A nanobody against a DUF1257 domain-containing protein from Paenibacillus

The starting design is a nanobody (VHH) of 113 residues for which modeling finds no dependable position on the target, a DUF1257 domain-containing protein from Paenibacillus. Every structure and every statement about binding here comes from computation, with nothing measured.

Target sequence: MSHWVEKKTNFVDIETLAEACKLIGLTLTENERARGWNGNSIKAEYVIKLKGKYDIAFIQKDGRWDISADWYDGSVEKAIGKDGNNLKQAYTAAAALKVARAHGHPVEMQRTDNGEIKLVLTVGARG

Starting design: EVQLVESGGGVVQPGGSLRLSCVASRILSDLDLMAWYRQTPGNQRDWLATIFSFDLKSYADSVKGRFTVSRDNAKNTVYLQMNSLRPEDTALYYCRDYIGDYWGQGTLVTVSS

In silico complex, binder last:
Amino acid sequence: MSHWVEKKTNFVDIETLAEACKLIGLTLTENERARGWNGNSIKAEYVIKLKGKYDIAFIQKDGRWDISADWYDGSVEKAIGKDGNNLKQAYTAAAALKVARAHGHPVEMQRTDNGEIKLVLTVGARG
Amino acid sequence: EVQLVESGGGVVQPGGSLRLSCVASRILSDLDLMAWYRQTPGNQRDWLATIFSFDLKSYADSVKGRFTVSRDNAKNTVYLQMNSLRPEDTALYYCRDYIGDYWGQGTLVTVSS
Repeated sequence: MSHWVEKKTNFVDIETLAEACKLIGLTLTENERARGWNGNSIKAEYVIKLKGKYDIAFIQKDGRWDISADWYDGSVEKAIGKDGNNLKQAYTAAAALKVARAHGHPVEMQRTDNGEIKLVLTVGARG
Repeated sequence: EVQLVESGGGVVQPGGSLRLSCVASRILSDLDLMAWYRQTPGNQRDWLATIFSFDLKSYADSVKGRFTVSRDNAKNTVYLQMNSLRPEDTALYYCRDYIGDYWGQGTLVTVSS
């Protein structure tokens, strides 16, 4: 019985994805095995290793890195949100940091009261 | 795959105003990173404005105080309000979706008497 479920993403830039992982306290690793159901594993070019039984693999399709994982026990959802939405939000923040720095704008990360990530330009930083 | 369609370009007198629209084929949220650029013949695309998240916006010096970027996520649309237009603002205007690195086809603005 297969428990591997893929979730579509717009993750096109691997450096941005690596930064996104850092923003939510995770680490993107290369060329490792992602653990799945009943001791099964798959080798993937990019993997997030989690504390529990299940890991997250990234599978490249049509120039994007889609999420592949076993979502059964909720540990993957706890790590990256429903359908990966916490990771998708972090990816957007990492992309914004990259663009802001390219334009010479200082930015900082803020966490909202409910744990969401947002970016702010530093007050008085406009030149 | 995302498509971006700009509209609202046209011919306007110096000192006039135009509002450009960019409609995206995907759902936009306050966290999406969208930008406006313009291009004149023989030159690279020039960055004009970026709308980051929530109320966070950034502008090129050449357009500060004259142009305003905004969004309406219910319509999947980003806007560029252009006021006090000058002949130098004549260009092809593009919107860009940074998340998937998509560009629109552009909308032409001509500022002349």

Residues are numbered sequentially along each chain, without an antibody numbering scheme. Each variant is made from the best design so far and compared with it.

1. The G100L variant, altered in CDR3, is predicted to bind far more tightly than the starting design. The binder now settles on the target, with its new leucine against the target's loop residue N10. Leucine supplies a nonpolar side chain where glycine has none and also restricts the backbone, and either effect could help to seat the loop. G100L is carried forward.

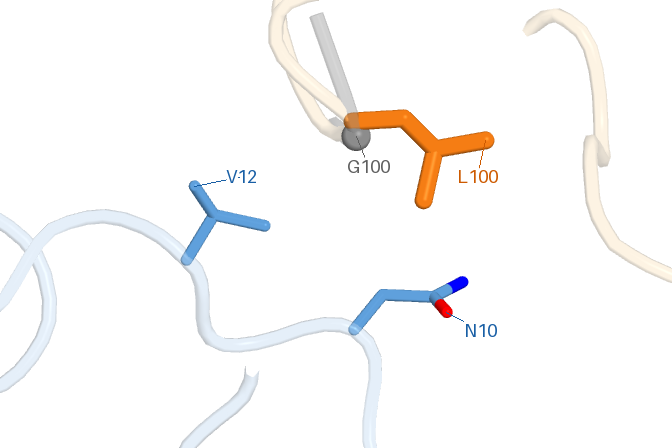
G100L near target N10 and V12, with the old residue in gray, the new side chain in orange and the target's residues in blue. In every panel, a dashed line is a polar contact in that particular model; some don't hold up in repeat predictions, and the text doesn't count them.

2. Relative to the best design so far, L100N greatly weakens the predicted association. Leucine rests against target N10, whereas the asparagine variant has no reliable placement. Asparagine is close to leucine in size but polar, so the result suggests that this position needs nonpolar surface, even beside a polar target residue. Leucine stays.

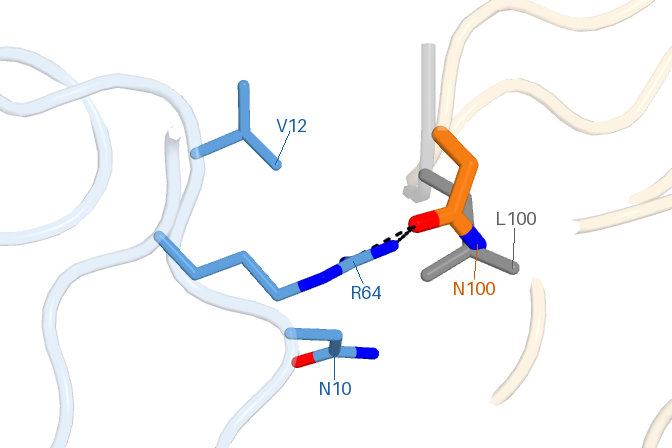
L100N with target N10, V12 and R64.

3. For the variant combining L33V in CDR1, F54Y in CDR2 and Y98L in CDR3, the prediction is much weaker binding. Beforehand, the binder's L33 lies against A95 and A96 of a target helix, its Y98 against V99 of the same helix, and its F54 against target K118. Afterward no clear binding mode remains. Shortening side chains that face the helix may be responsible, but the three effects cannot be separated, and none of the substitutions is kept.

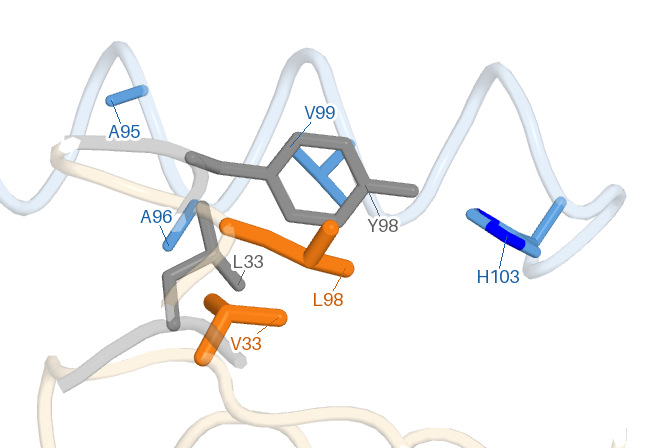
L33V and Y98L with target A95, A96, V99 and H103.

4. With Y98I alone in place, the binder is expected to hold the target far more loosely. Isoleucine touches target V99, as tyrosine does. Elsewhere, binder D30 gains a hydrogen bond to target N10 and binder F52 reaches target L119, while binder S58 loses its packing against target H105. These exchanges do not readily explain so large a decline, though they suggest that merely touching V99 is no substitute for tyrosine's ring and hydroxyl. Tyrosine is retained.

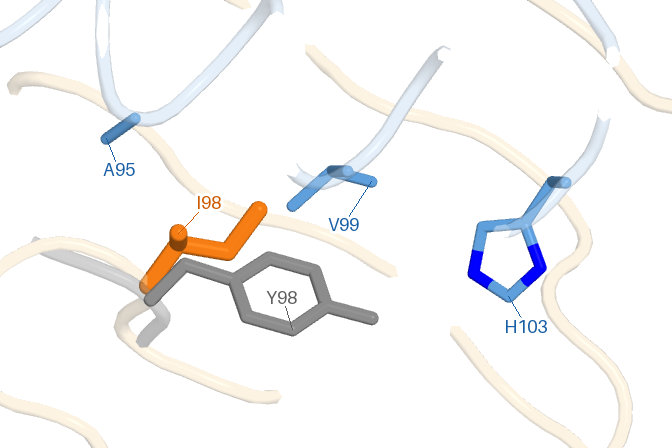
Y98I with target A95, V99 and H103.

5. The L33D variant should, by the model, bind far less tightly than the best design so far. Leucine covers target A95 and A96, and with aspartate the binder finds no settled position. Alanine methyl groups offer nothing to compensate a carboxylate for the water it would shed, so the likely cause is a charge placed against a nonpolar patch. Leucine remains.

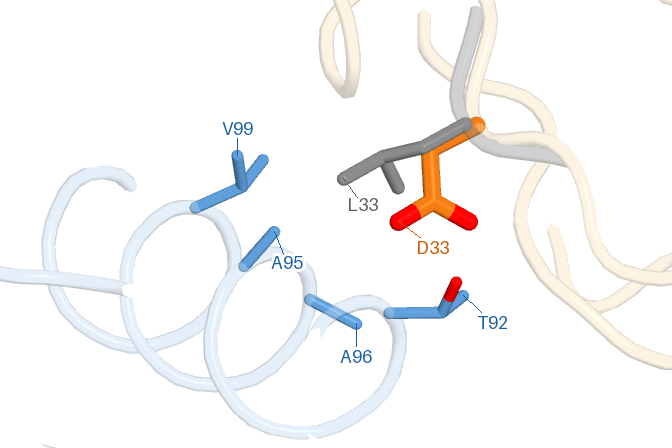
L33D, with the variant laid onto the earlier design's pose, beside target T92, A95, A96 and V99.

6. F52Y, in CDR2, leaves the predicted association about where it stands in the best design so far. Phenylalanine lies on target A96 and A100, and tyrosine keeps these contacts while adding V99. The ring appears to do the same work in both cases, and the added hydroxyl makes no hydrogen bond to the target. The substitution is not taken up in this background.

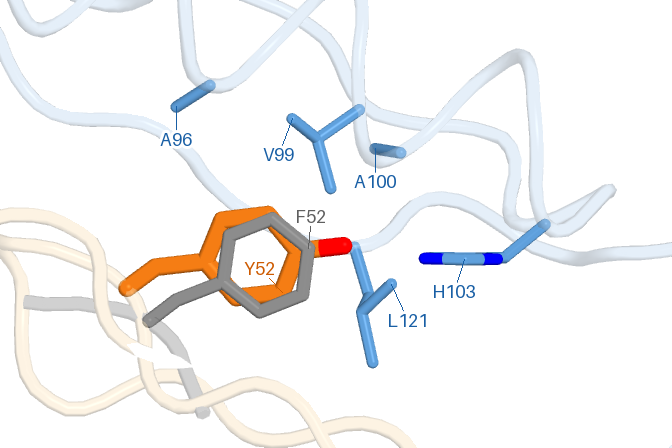
F52Y with target A96, V99, A100, H103 and L121.

7. For S53T, F54K and S58I, made together in CDR2, the prediction is tighter binding. Binder S53 has no lasting target contact, and its threonine replacement just grazes target L119. Binder F54 touches target K118, whereas the lysine has no steady partner. At binder position 58, serine both touches and hydrogen-bonds to target H105, and isoleucine keeps only the packing. A larger nonpolar surface against the histidine ring may outweigh the lost bond, but no single substitution can be credited. All three are carried forward.

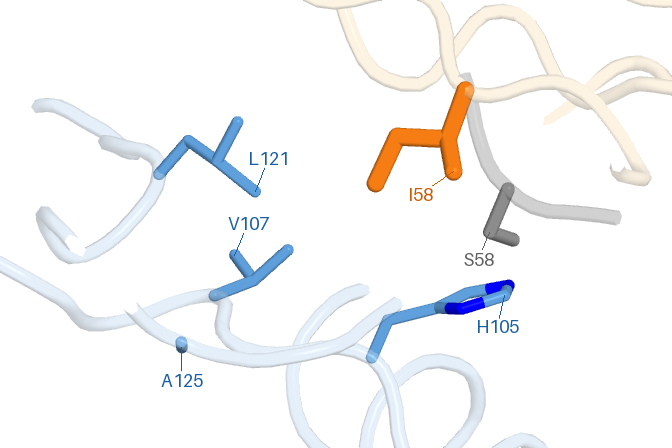
S58I with target H105, V107, L121 and A125.

8. With S29T in CDR1, the binder is expected to hold the target much as before. Serine and threonine each only brush target N10. The position seems to lie at the rim of the interface, where an extra methyl group has little to act on. Serine stays.

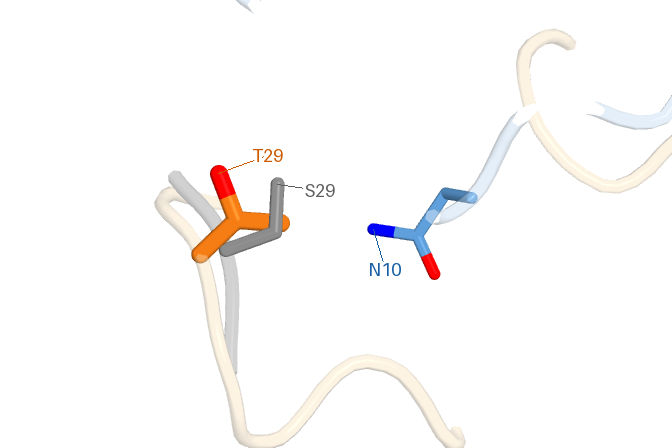
S29T beside target N10.

9. The variant carrying D32S in CDR1 with Y98M and I99L in CDR3 is predicted to bind far less tightly. In the best design so far, binder D32 meets target T92, and binder I99 lies against target N10 and Y91. Binder Y98 touches target V99 and now also hydrogen-bonds to target H103. The variant cannot be placed with any assurance. Methionine lacks tyrosine's ring and hydroxyl, which makes it a plausible cause, although the other substitutions may contribute. The set is discarded.

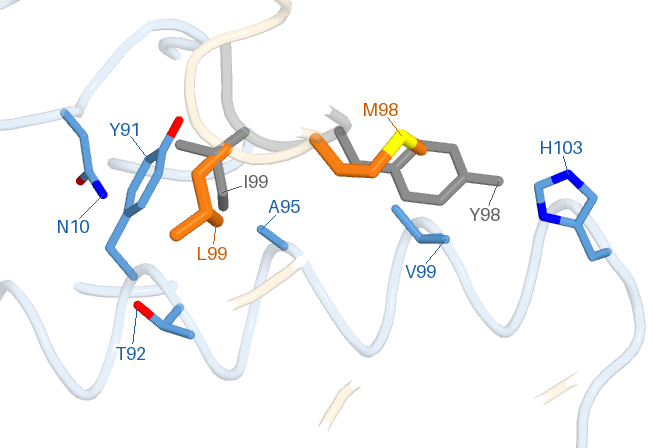
I99L and Y98M with target N10, Y91, T92, A95, V99 and H103.

10. Relative to the present best design, with its revised CDR2, Y98I greatly weakens the predicted association. Tyrosine spans target V99 and H103, and with isoleucine the binder has no well-defined position at all. The short, branched side chain cannot supply the hydrogen bond to H103. Since it also fares badly in the earlier background, where that bond is not seen, the reach and flat shape of tyrosine probably matter too. Tyrosine stays.

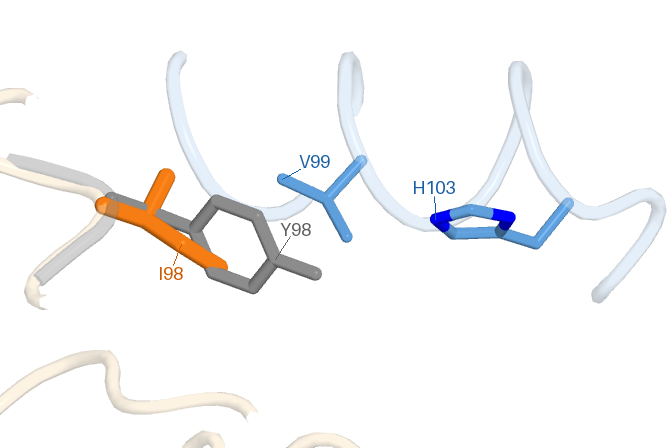
Y98I with target V99 and H103.

11. For F52Y, made this time alongside binder T53, K54 and I58, the prediction is tighter binding. Phenylalanine here contacts target A96, V99, A100 and H105. Tyrosine preserves all of these, extends to target V107 and forms a hydrogen bond with H105. Binder L33 also gains contact with target V99, and binder T53 settles against target L119. The contrast with variant 6 suggests that the hydroxyl pays only when it finds a partner, and the removal of binder S58 may have freed H105 for that role. F52Y is carried forward.

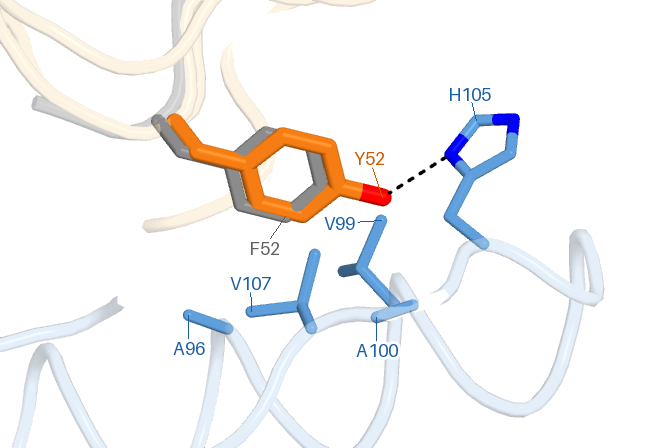
F52Y with target A96, V99, A100, H105 and V107.

12. With D32L, Y52H and the CDR3 substitution Y102K in place, the binder is expected to hold the target far more loosely. Binder L32 touches target T92 as aspartate does, and K102 gives up tyrosine's faint contact with target R64. Histidine at binder position 52 retains only target A96, without the hydrogen bond to H105. The whole binder shifts, bringing its T50 to target V99 and its I58 to target A100. It also loses the backbone hydrogen bonds from its S25 to target R64 and its I27 to target N10, along with the contact of I27 with target K8. The smaller ring at 52 is a reasonable suspect, but is not tested alone. Nothing is kept.

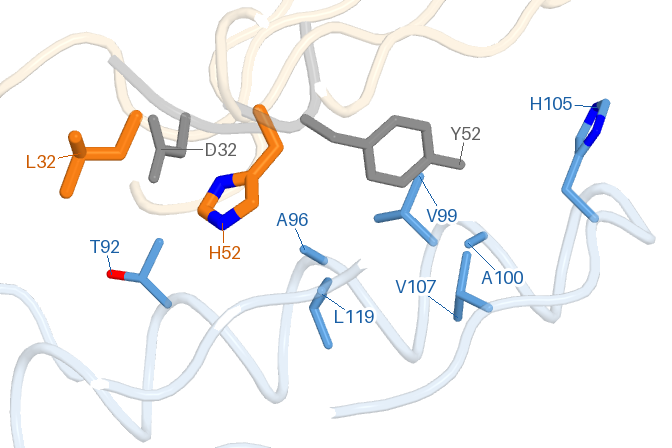
Y52H and D32L with target T92, A96, V99, A100, H105, V107 and L119.

13. The variant combining R26N and L33Y in CDR1 with Y98N is predicted to bind far less tightly. Binder R26 ordinarily rests against target N10, L33 covers target A95, A96 and V99, and Y98 engages target V99 and H103. After substitution, no trustworthy arrangement emerges. Tyrosine may be too bulky for the place of leucine, and asparagine, though able to form hydrogen bonds, may be too short to reach H103. The causes remain entangled, and the variant is dropped.

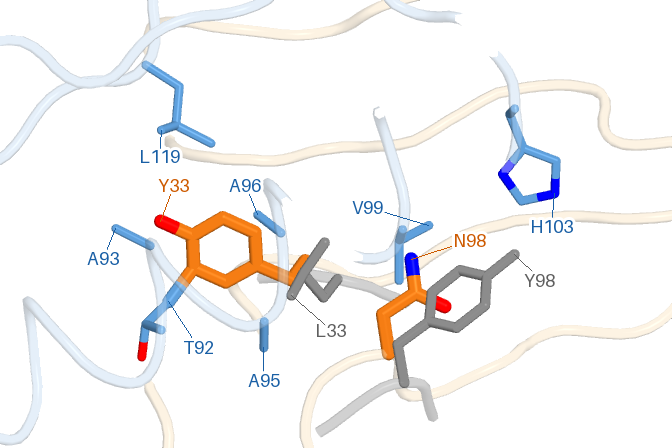
L33Y and Y98N with target T92, A93, A95, A96, V99, H103 and L119.

14. Relative to the best design so far, Y98P sharply weakens the computed association. The contact with target V99 and the hydrogen bond to target H103 give way to a binder with no definite placement. Proline removes both ring and hydroxyl, and its constrained backbone may also distort CDR3. Tyrosine is again retained.

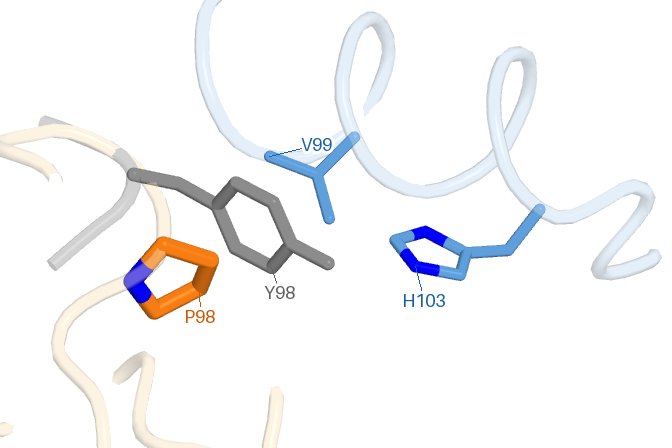
Y98P with target V99 and H103.

15. For I27V in CDR1 together with L33M and Y98R, the prediction is much weaker binding. Binder I27 lies against target K8 and R64 and bonds through its backbone to target N10, while binder L33 and Y98 hold the helix. The variant has no dependable fit. Valine and methionine are conservative replacements, whereas arginine brings a flexible, charged chain toward target V99. That is the likeliest difficulty, though it is not isolated, and all three are set aside.

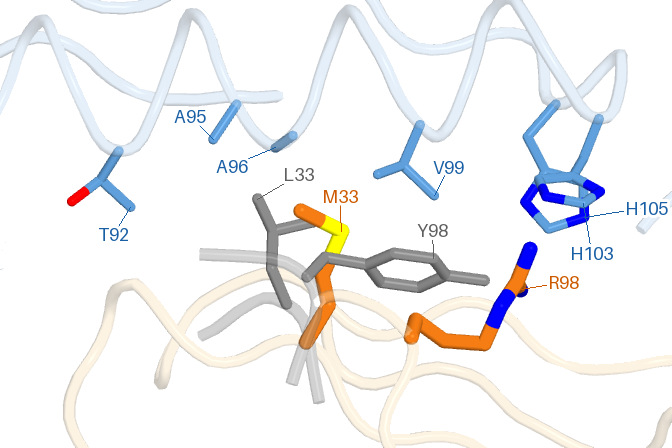
L33M and Y98R with target T92, A95, A96, V99, H103 and H105.

16. With I58T in place, the binder is expected to hold the target more loosely. Isoleucine sits firmly against target H105, while threonine only skims H105 and L121. Both residues branch at the beta carbon, so the decline points to the value of isoleucine's greater length and nonpolar surface. The loss is plain, though milder than those at binder positions 33 and 98. Isoleucine stays.

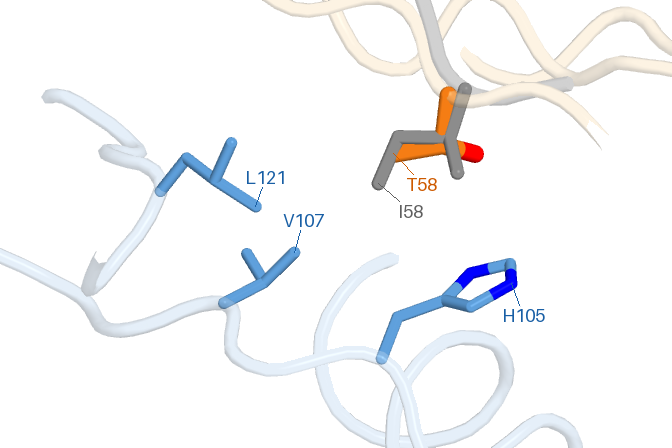
I58T with target H105, V107 and L121.

17. The variant carrying L33T, Y52I and I99V is predicted to bind far less tightly. Binder L33 and Y52 together cover the target from A95 to V107, and binder I99 meets target N10 and Y91. With the replacements, the binder has no secure position. Each new side chain is smaller, and isoleucine cannot bond to target H105, so an underfilled interface is a plausible reading. The individual shares are unknown, and none is kept.

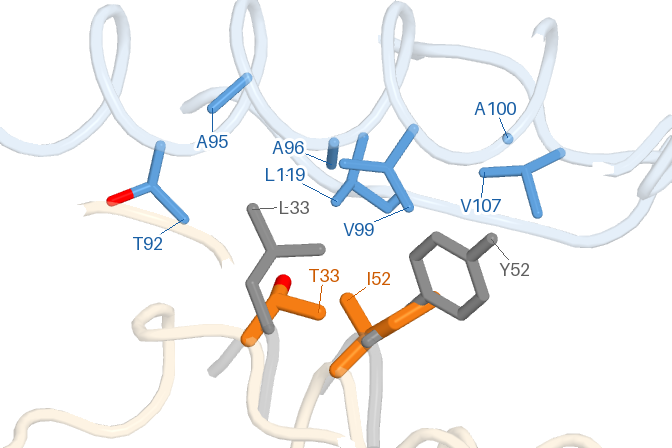
Y52I and L33T, with the variant laid onto the earlier design's pose, beside target T92, A95, A96, V99, A100, V107 and L119.

18. Y102V leaves the predicted association essentially level with that of the best design so far. Tyrosine makes only glancing contact with target R64, and valine has no steady partner. Binder L33 also slips from target V99, at no evident cost. Binder position 102 appears peripheral, and the tyrosine is left in place.

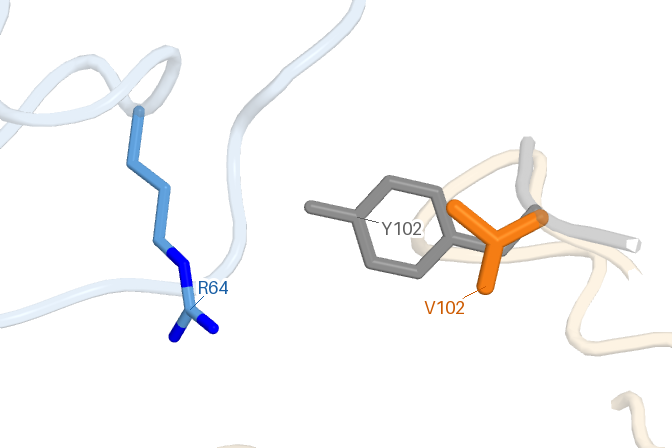
Y102V beside target R64.

The best design overall is variant 11, which carries F52Y, S53T, F54K, S58I and G100L. It has a confidently modeled interface and is predicted to bind far better than the starting design.

Final design: EVQLVESGGGVVQPGGSLRLSCVASRILSDLDLMAWYRQTPGNQRDWLATIYTKDLKIYADSVKGRFTVSRDNAKNTVYLQMNSLRPEDTALYYCRDYILDYWGQGTLVTVSS

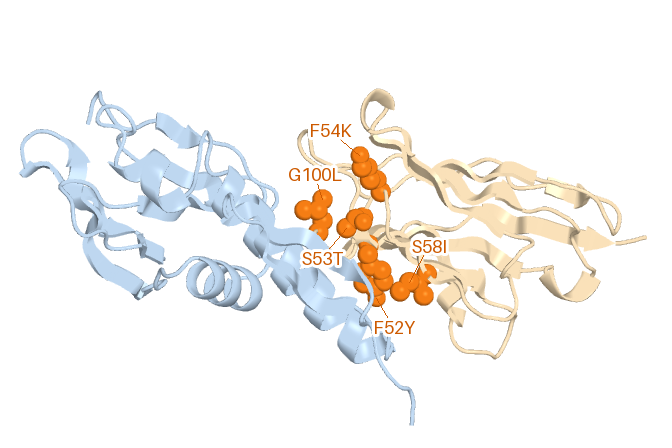
The whole final complex, with the target in pale blue, the binder in pale orange and the side chains that differ from the start as orange spheres.

The predictions favor a binder that covers the largely nonpolar helical face of the target, from Y91 to H103, and places hydrogen-bonding groups at the histidines beside it. This means leucine at binder position 33, over target A95, A96 and V99, and tyrosine at 98, against target V99 and bonded to H103. At binder position 52, an aromatic ring suits the helix, and tyrosine is preferred when it can bond to target H105. Isoleucine at 58 is favored against that same histidine.

At the target's N10 loop, the predictions favor leucine at binder position 100 over glycine or asparagine. Binder S25, R26, I27 and I99 also engage this region, the backbones of S25 and I27 supplying hydrogen bonds. Elsewhere, binder D32 meets target T92, W47 meets the histidines, and T53 and L56 reach the target strand around L119, although none of these supporting residues is tested alone.

The changes to avoid, by these predictions, are a negative charge at binder position 33, a small polar residue at 58 or 100, and loss of the tyrosine at 98, which fares badly in every variant tried. The single substitutions at the rim, at binder positions 29 and 102, make little predicted difference.